# Mutating a minibinder against bacterial heat shock protein C

The target was bacterial heat shock protein C: MTKPYFHPIVIGEEHFDLSHLEPFSFDIESKLAKRMLTVHVTFSNHCFSRRYKPERHPEGEPILDADTPRPRTFCRTRYRLSKQLPELILGLNHPKCKVTQTAARRNWAYSIKIEDPAGPYYVFFEISRAVQPGRQKQDLNLVVESAYHDDPGEPDPILLGDMAFLILCGKTYLRQPVATKR

The starting minibinder was: MTLREFARRYPALVAFFRMLRRAGATYRSSLAILRPDGSVEINPDLEPEVREALARLVREFRRR

The two are predicted to dock like this:
Amino acid sequence: MTKPYFHPIVIGEEHFDLSHLEPFSFDIESKLAKRMLTVHVTFSNHCFSRRYKPERHPEGEPILDADTPRPRTFCRTRYRLSKQLPELILGLNHPKCKVTQTAARRNWAYSIKIEDPAGPYYVFFEISRAVQPGRQKQDLNLVVESAYHDDPGEPDPILLGDMAFLILCGKTYLRQPVATKR
Amino acid sequence: MTLREFARRYPALVAFFRMLRRAGATYRSSLAILRPDGSVEINPDLEPEVREALARLVREFRRR
């Protein structure tokens, strides 16, 4: 039996499958690094949860990460939108696809426009050169740290310059500076 | 399970077939390894229904 990366979330009679967020790897061609690079993708539970606040946590729902300093509340909207994340991440593998650096050192943003709810859907990720992880062979680790529709009550991220995703992958592999021009 | 149900549950693999199949790239997940030469290695520990649906998906994409 294959152990799921995220166990399904059960609320009453409802079961929320999370298999769409199973880790995966894919190859990209890096002209900068002059080789194919394997990117391993994982997702944070922030892709389907919000910060736990006792006064806003729905009665009877499980508390995610309850035994940690940062517990979470399941978010149905984030969950629904997260179904598109694997396709969005695979879509970064295109020479014209650009991502935007945020003020956090290794944190990058990508966004698309969605219609329900209307507005931007932001995807925040980190990317780093992989150290020999177990038996899996990958060159880069990409972690989708969070993804959500723009919330007017949240401060906007500080966005710096753009970079082609494939260039970012090559620079990260080669341990070159990834700072963009402001 | 139908291909629509499969795509809803395992969108990364389906997206790979649709978007990157011509890239000559390897895809790896808990479901399968898809190699540039067209070979597919399906995880034998998958539930039979999932394994059968995945096998159908692979056959459909190979016909294209």

Every structure and binding outcome described here came from computation, and none was measured.

## Arg9 to Gln

With binder Arg9 changed to Gln, interaction with the target was predicted to be essentially unaffected. The starting design could not be placed reliably on the target, and Gln9, in the first helix, found no consistent partner there. The starting design remained the baseline, the design against which the next mutant was judged.

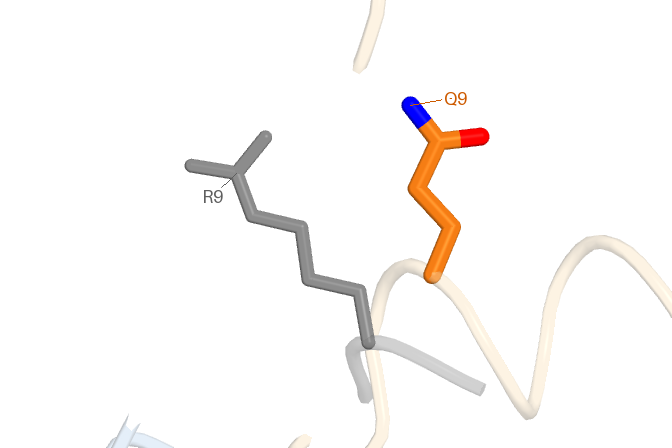
Arg9 to Gln, with the old binder laid onto the new pose, the old side chain gray and the new one orange; target residues, blue in close-ups, are too distant to appear. Only one of the repeated predictions is pictured each time, with dashes for its possible hydrogen bonds; a bond that most other predictions lack is treated as absent in the text.

## Ser29 to Met

The Ser29 to Met mutant was expected to bind more weakly than the baseline. The mutation put a longer, hydrophobic side chain on the binder's first strand, but neither version settled into a credible binding position, so contacts could not explain the decline. Ser29 was kept.

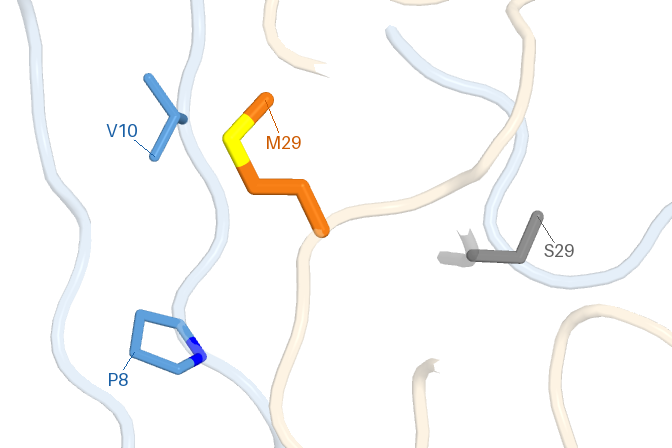
Ser29 to Met, with the old binder laid onto the new pose and target Pro8 and Val10 drawn.

## Ala23 to Thr

Ala23 to Thr improved the predicted affinity. Whereas the baseline had no dependable placement, the mutant sat with Thr23, in its second helix, just grazing target Asn93. So light a touch hardly explained the gain, although threonine's added methyl and hydroxyl may have helped this end of the helix settle. This mutant became the baseline.

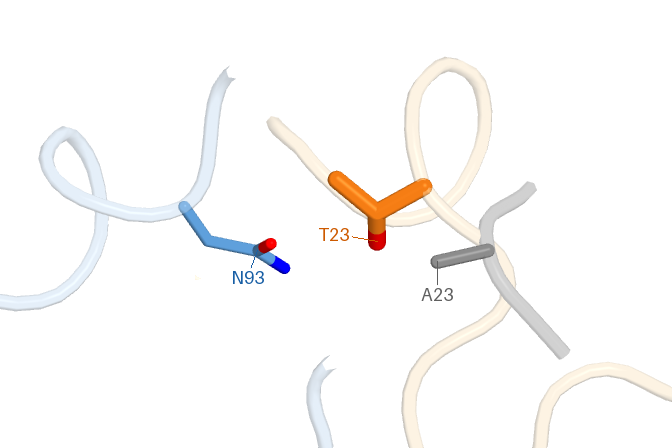
Ala23 to Thr, shown with target Asn93.

## Leu46 to Ser

Leu46 to Ser gave a worse binder in the prediction. Leu46, in a binder loop, had brushed target Met1, while the small, polar serine made no lasting contact. The leucine's hydrophobic bulk may have mattered either to that touch or to the shape of the loop, and the mutation was dropped.

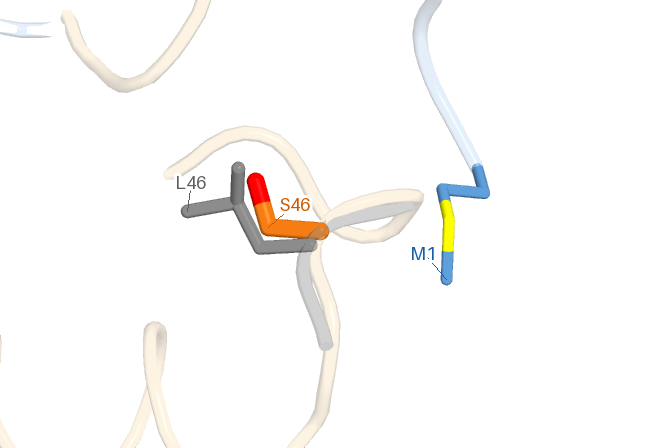
Leu46 to Ser, shown with target Met1.

## Arg9 to Thr

With Arg9 changed to Thr, the modelled interaction was disfavoured. In the baseline, binder Arg9 formed a salt bridge with target Asp17, a hydrogen bond to target Ser19 involving the backbone, and a backbone-to-backbone hydrogen bond with target His20. The mutant had no convincing placement. Threonine is short and uncharged, so it probably could not replace arginine's reach toward the acidic side chain. Arg9 stayed.

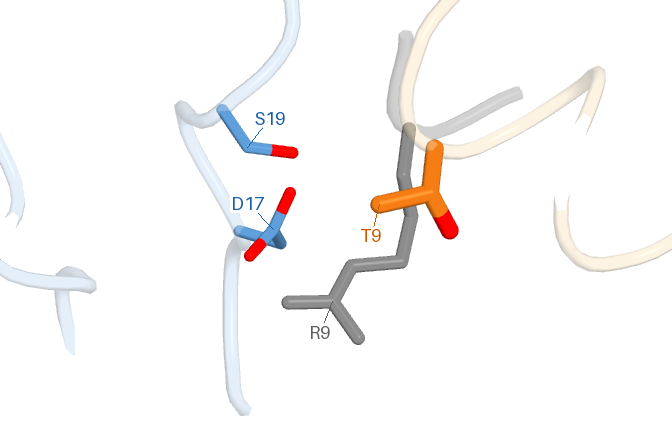
Arg9 to Thr, shown with target Asp17 and Ser19.

## Leu46 to Phe

The Leu46 to Phe mutant was predicted to show weaker binding than the baseline. The ring rested against target Met1, which leucine had only skimmed, but binder Arg9 lost its backbone hydrogen bond to target Ser19. The larger side chain may have shifted the binder, buying a local contact at a cost elsewhere. Leu46 was retained.

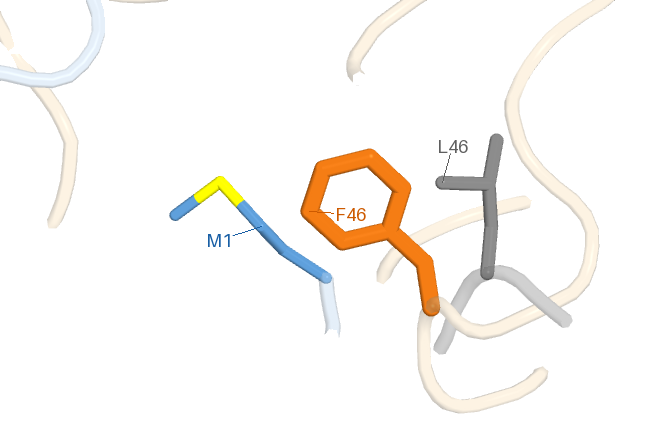
Leu46 to Phe, shown with target Met1.

## Ala12 to Phe

Ala12 to Phe raised the computed affinity. In the binder's second helix, Ala12 had lain against target Phe24 and Pro86; the phenylalanine kept Pro86 and reached target His20 and Glu22 in place of Phe24. Binder Phe16 gained packing against target Phe24 and Leu90, while binder Tyr27 lost its contact with Phe24. Binder Arg9 traded its backbone hydrogen bond to target Ser19 for packing against that residue.

The broad ring probably filled space that alanine left open, seating the helix better on the target's hydrophobic patch. Phe12 joined Thr23 in the baseline.

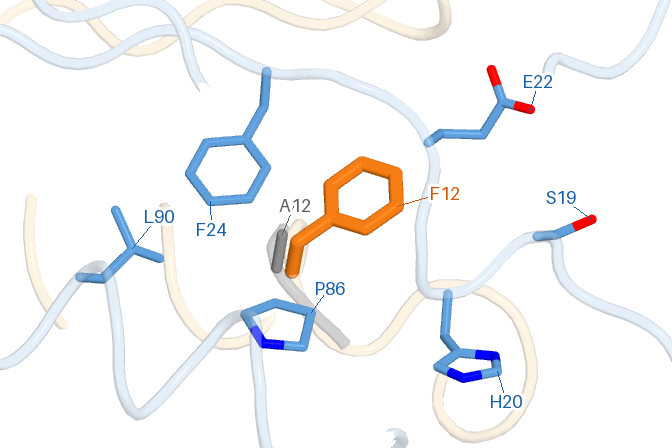
Ala12 to Phe, shown with target Ser19, His20, Glu22, Phe24, Pro86 and Leu90.

## Arg28 to Ile

Arg28 to Ile made a far worse binder, as modelled. From the binder's first strand, Arg28 had paired its backbone with target Ser25 and formed a salt bridge with target Asp27. With isoleucine, no reliable complex emerged. Isoleucine generally suits strands, which suggested that the missing charge or reach was the problem. The baseline was unchanged.

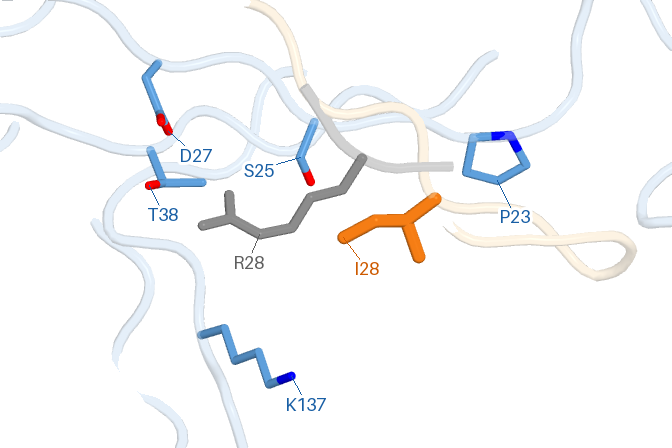
Arg28 to Ile, shown with target Pro23, Ser25, Asp27, Thr38 and Lys137.

## Arg28 to Gln

With Arg28 changed to Gln, predicted binding was strongly disfavoured. This mutant also lacked a trustworthy position on the target. Glutamine is polar and fairly long, but cannot form arginine's salt bridge with target Asp27. Together with the isoleucine result, this pointed to a need for positive charge, and Arg28 was kept.

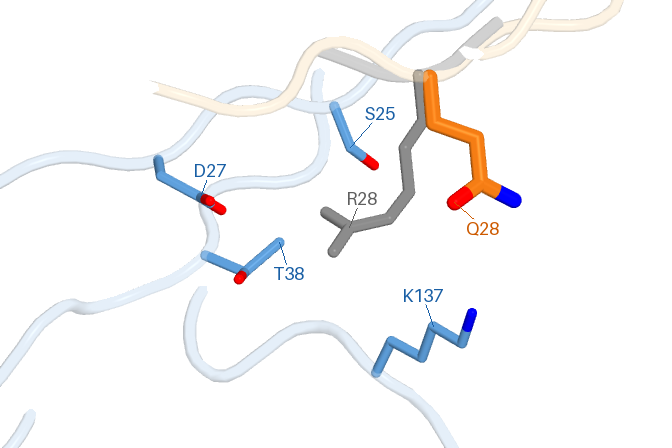
Arg28 to Gln, shown with target Ser25, Asp27, Thr38 and Lys137.

## Leu46 to Lys

The Leu46 to Lys mutant was expected to bind far more weakly than the baseline. Binder Leu46 had made only glancing contact with target Thr2, yet replacing it left the complex poorly defined. Since serine, phenylalanine and lysine all fared worse, a medium-sized hydrophobic side chain may have been needed to organise the binder's own loop. Leucine stayed.

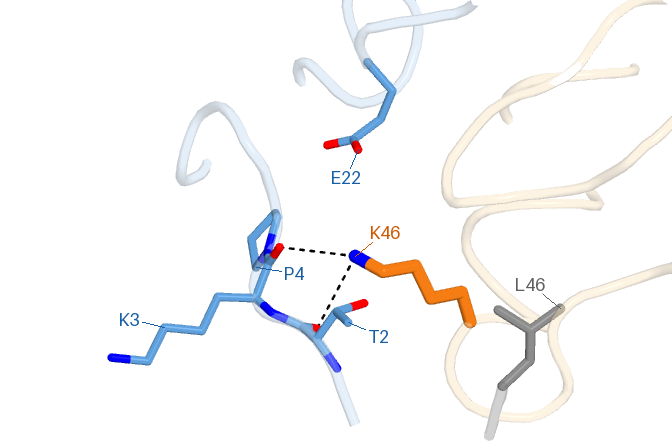
Leu46 to Lys, shown with target Thr2, Lys3, Pro4 and Glu22.

## Phe16 to Tyr

Phe16 to Tyr lowered the predicted affinity. Phe16, in the binder's second helix, had nestled against target Phe24 and Leu90, and tyrosine kept only Leu90. Binder Tyr27 and Ser29 took up contact with Phe24, but packing was lost between binder Arg9, Phe12 and Tyr27 and target Ser19, Glu22 and Phe26, respectively. The added hydroxyl was probably ill suited to this hydrophobic patch, and the mutation was not carried forward.

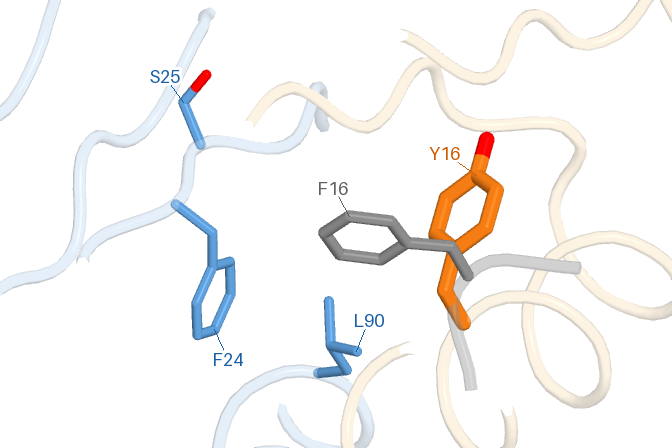
Phe16 to Tyr, shown with target Phe24, Ser25 and Leu90.

## Phe12 to Leu

Phe12 to Leu yielded a poorer predicted binder. Leucine lay against target Phe24 and Pro86, as alanine once had, and gave up the ring's contacts with target His20 and Glu22. Binder Arg9 also lost its salt bridge, packing and backbone hydrogen bond with target Asp17, Ser19 and His20, respectively. Hydrophobicity alone therefore seemed insufficient at position 12, where the ring's size and shape appeared to matter. Phe12 remained.

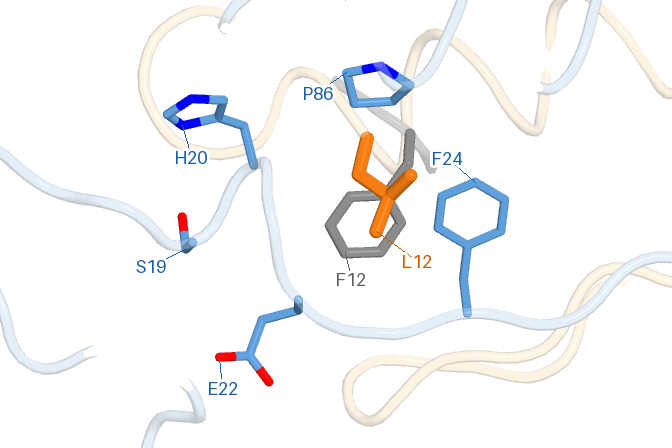
Phe12 to Leu, shown with target Ser19, His20, Glu22, Phe24 and Pro86.

## Ser30 to Tyr

With Ser30 changed to Tyr, the computed interaction was heavily disfavoured. Ser30, in a binder loop, had lightly touched target Glu22, and the mutant could not be placed with any certainty. There may have been too little room for a bulky ring, so serine was retained.

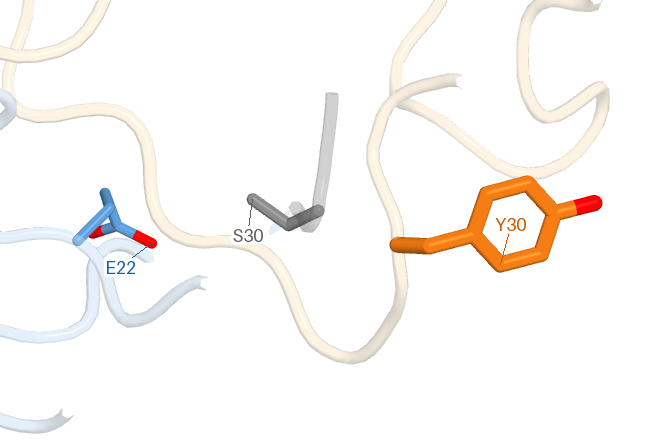
Ser30 to Tyr, with the mutant laid onto the earlier design's pose and target Glu22 drawn.

## Arg9 to Thr in the presence of Phe12

The Arg9 to Thr mutant, now made with Phe12 present, was predicted to bind far more weakly than the baseline. Binder Arg9 had lain along target Asp17 and Ser19, forming a salt bridge with the first and a hydrogen bond with the second, while its backbone bonded to that of target His20. Threonine held no persistent contact.

Binder Pro11, Phe12 and Phe16 also came away from target His20, Glu22 and Phe24, respectively, although binder Tyr27 and Ser29 gained contact with Phe24. Arg9 apparently anchored this side of the interface, and it was kept.

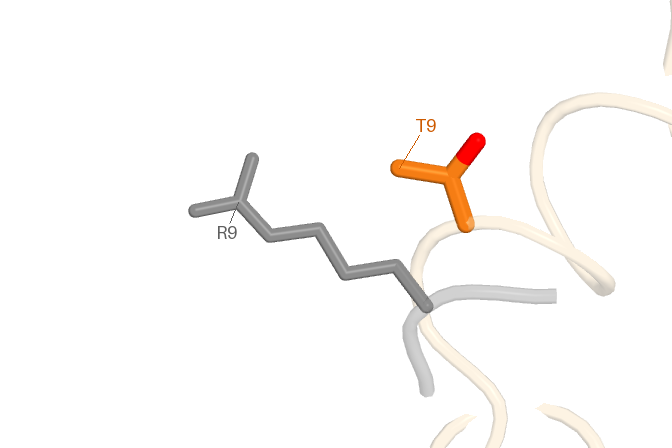
Arg9 to Thr, with the old binder laid onto the new pose and no target residue near enough to draw.

## Ala55 to Glu

Ala55 to Glu greatly improved the predicted affinity. Neither residue, in the binder's third helix, consistently touched the target, so contacts did not explain the gain. An effect on the binder's own fold or charge balance was possible. Glu55 joined Phe12 and Thr23 in the baseline.

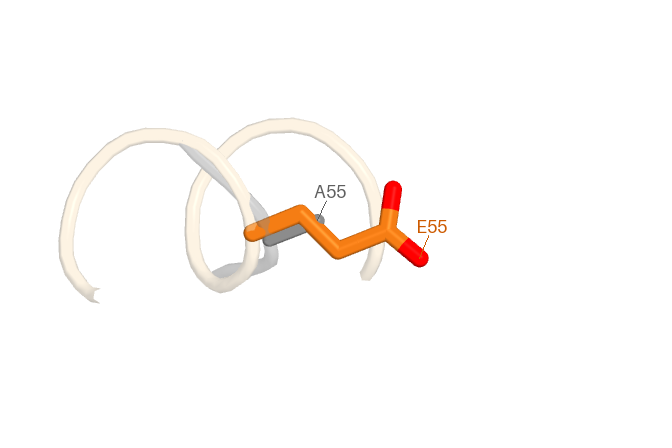
Ala55 to Glu, with no target residue near enough to draw.

## Val58 to Ala

Val58 to Ala produced a far worse binder in the prediction. This third-helix position had no regular contact with the target before or after. Even so, binder Arg9 lost its packing against target Asp17 and its backbone hydrogen bond with target His20, and binder Pro11 also left His20. New contacts from binder Tyr27 and Ser29 to target Phe24, and a hydrogen bond from binder Ser30 to target Glu22, did not compensate. Valine may have supported the fold behind the interface, and it was retained.

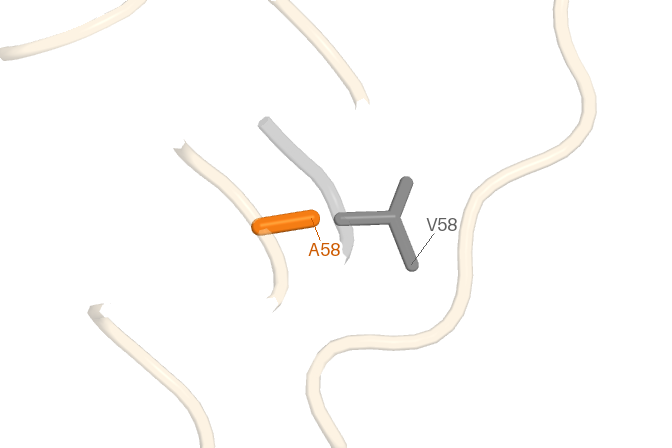
Val58 to Ala, with no target residue near enough to draw.

## The final design

The best design combined Ala12 to Phe, Ala23 to Thr and Ala55 to Glu. It had a confidently modelled interface and was predicted to bind far better than the start.

Its sequence was: MTLREFARRYPFLVAFFRMLRRTGATYRSSLAILRPDGSVEINPDLEPEVREALERLVREFRRR

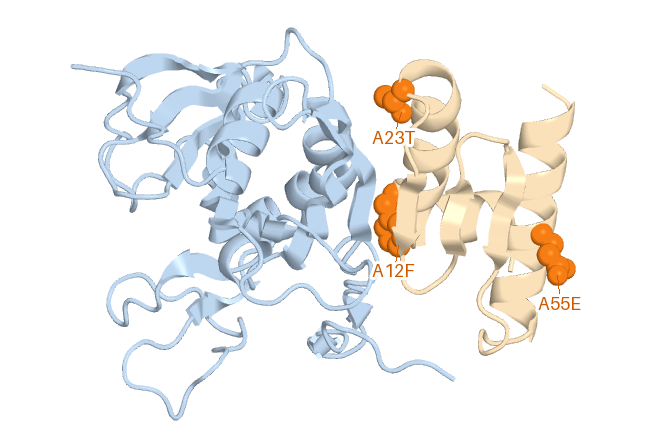
The whole final complex, with the target pale blue, the binder pale orange and the side chains that differ from the start as orange spheres.

## What this target wanted from a binder

The predictions favoured a hydrophobic centre, with phenylalanine at binder position 12 against target His20, Glu22, Phe24 and Pro86, and at position 16 against target Phe24 and Leu90. On the flanks they favoured arginine at binder positions 9 and 28, pairing with target Asp17 and Asp27.

Positions that were never mutated completed the interface. Binder Met19 and Tyr27 also covered target Leu90, binder Arg18 formed a salt bridge with target Glu87, and binder Thr26 joined Arg28 in backbone pairing with the target's strand.

At the rim and beyond, the predictions favoured binder Thr23, a small Ser30, aliphatic Leu46 and Val58, and an acidic Glu55. Once the binder had a defined position, they disfavoured neutral replacements for Arg9 or Arg28, a smaller side chain at 12 or 58, an added hydroxyl at 16, a large ring at 30, and every substitute tried at 46.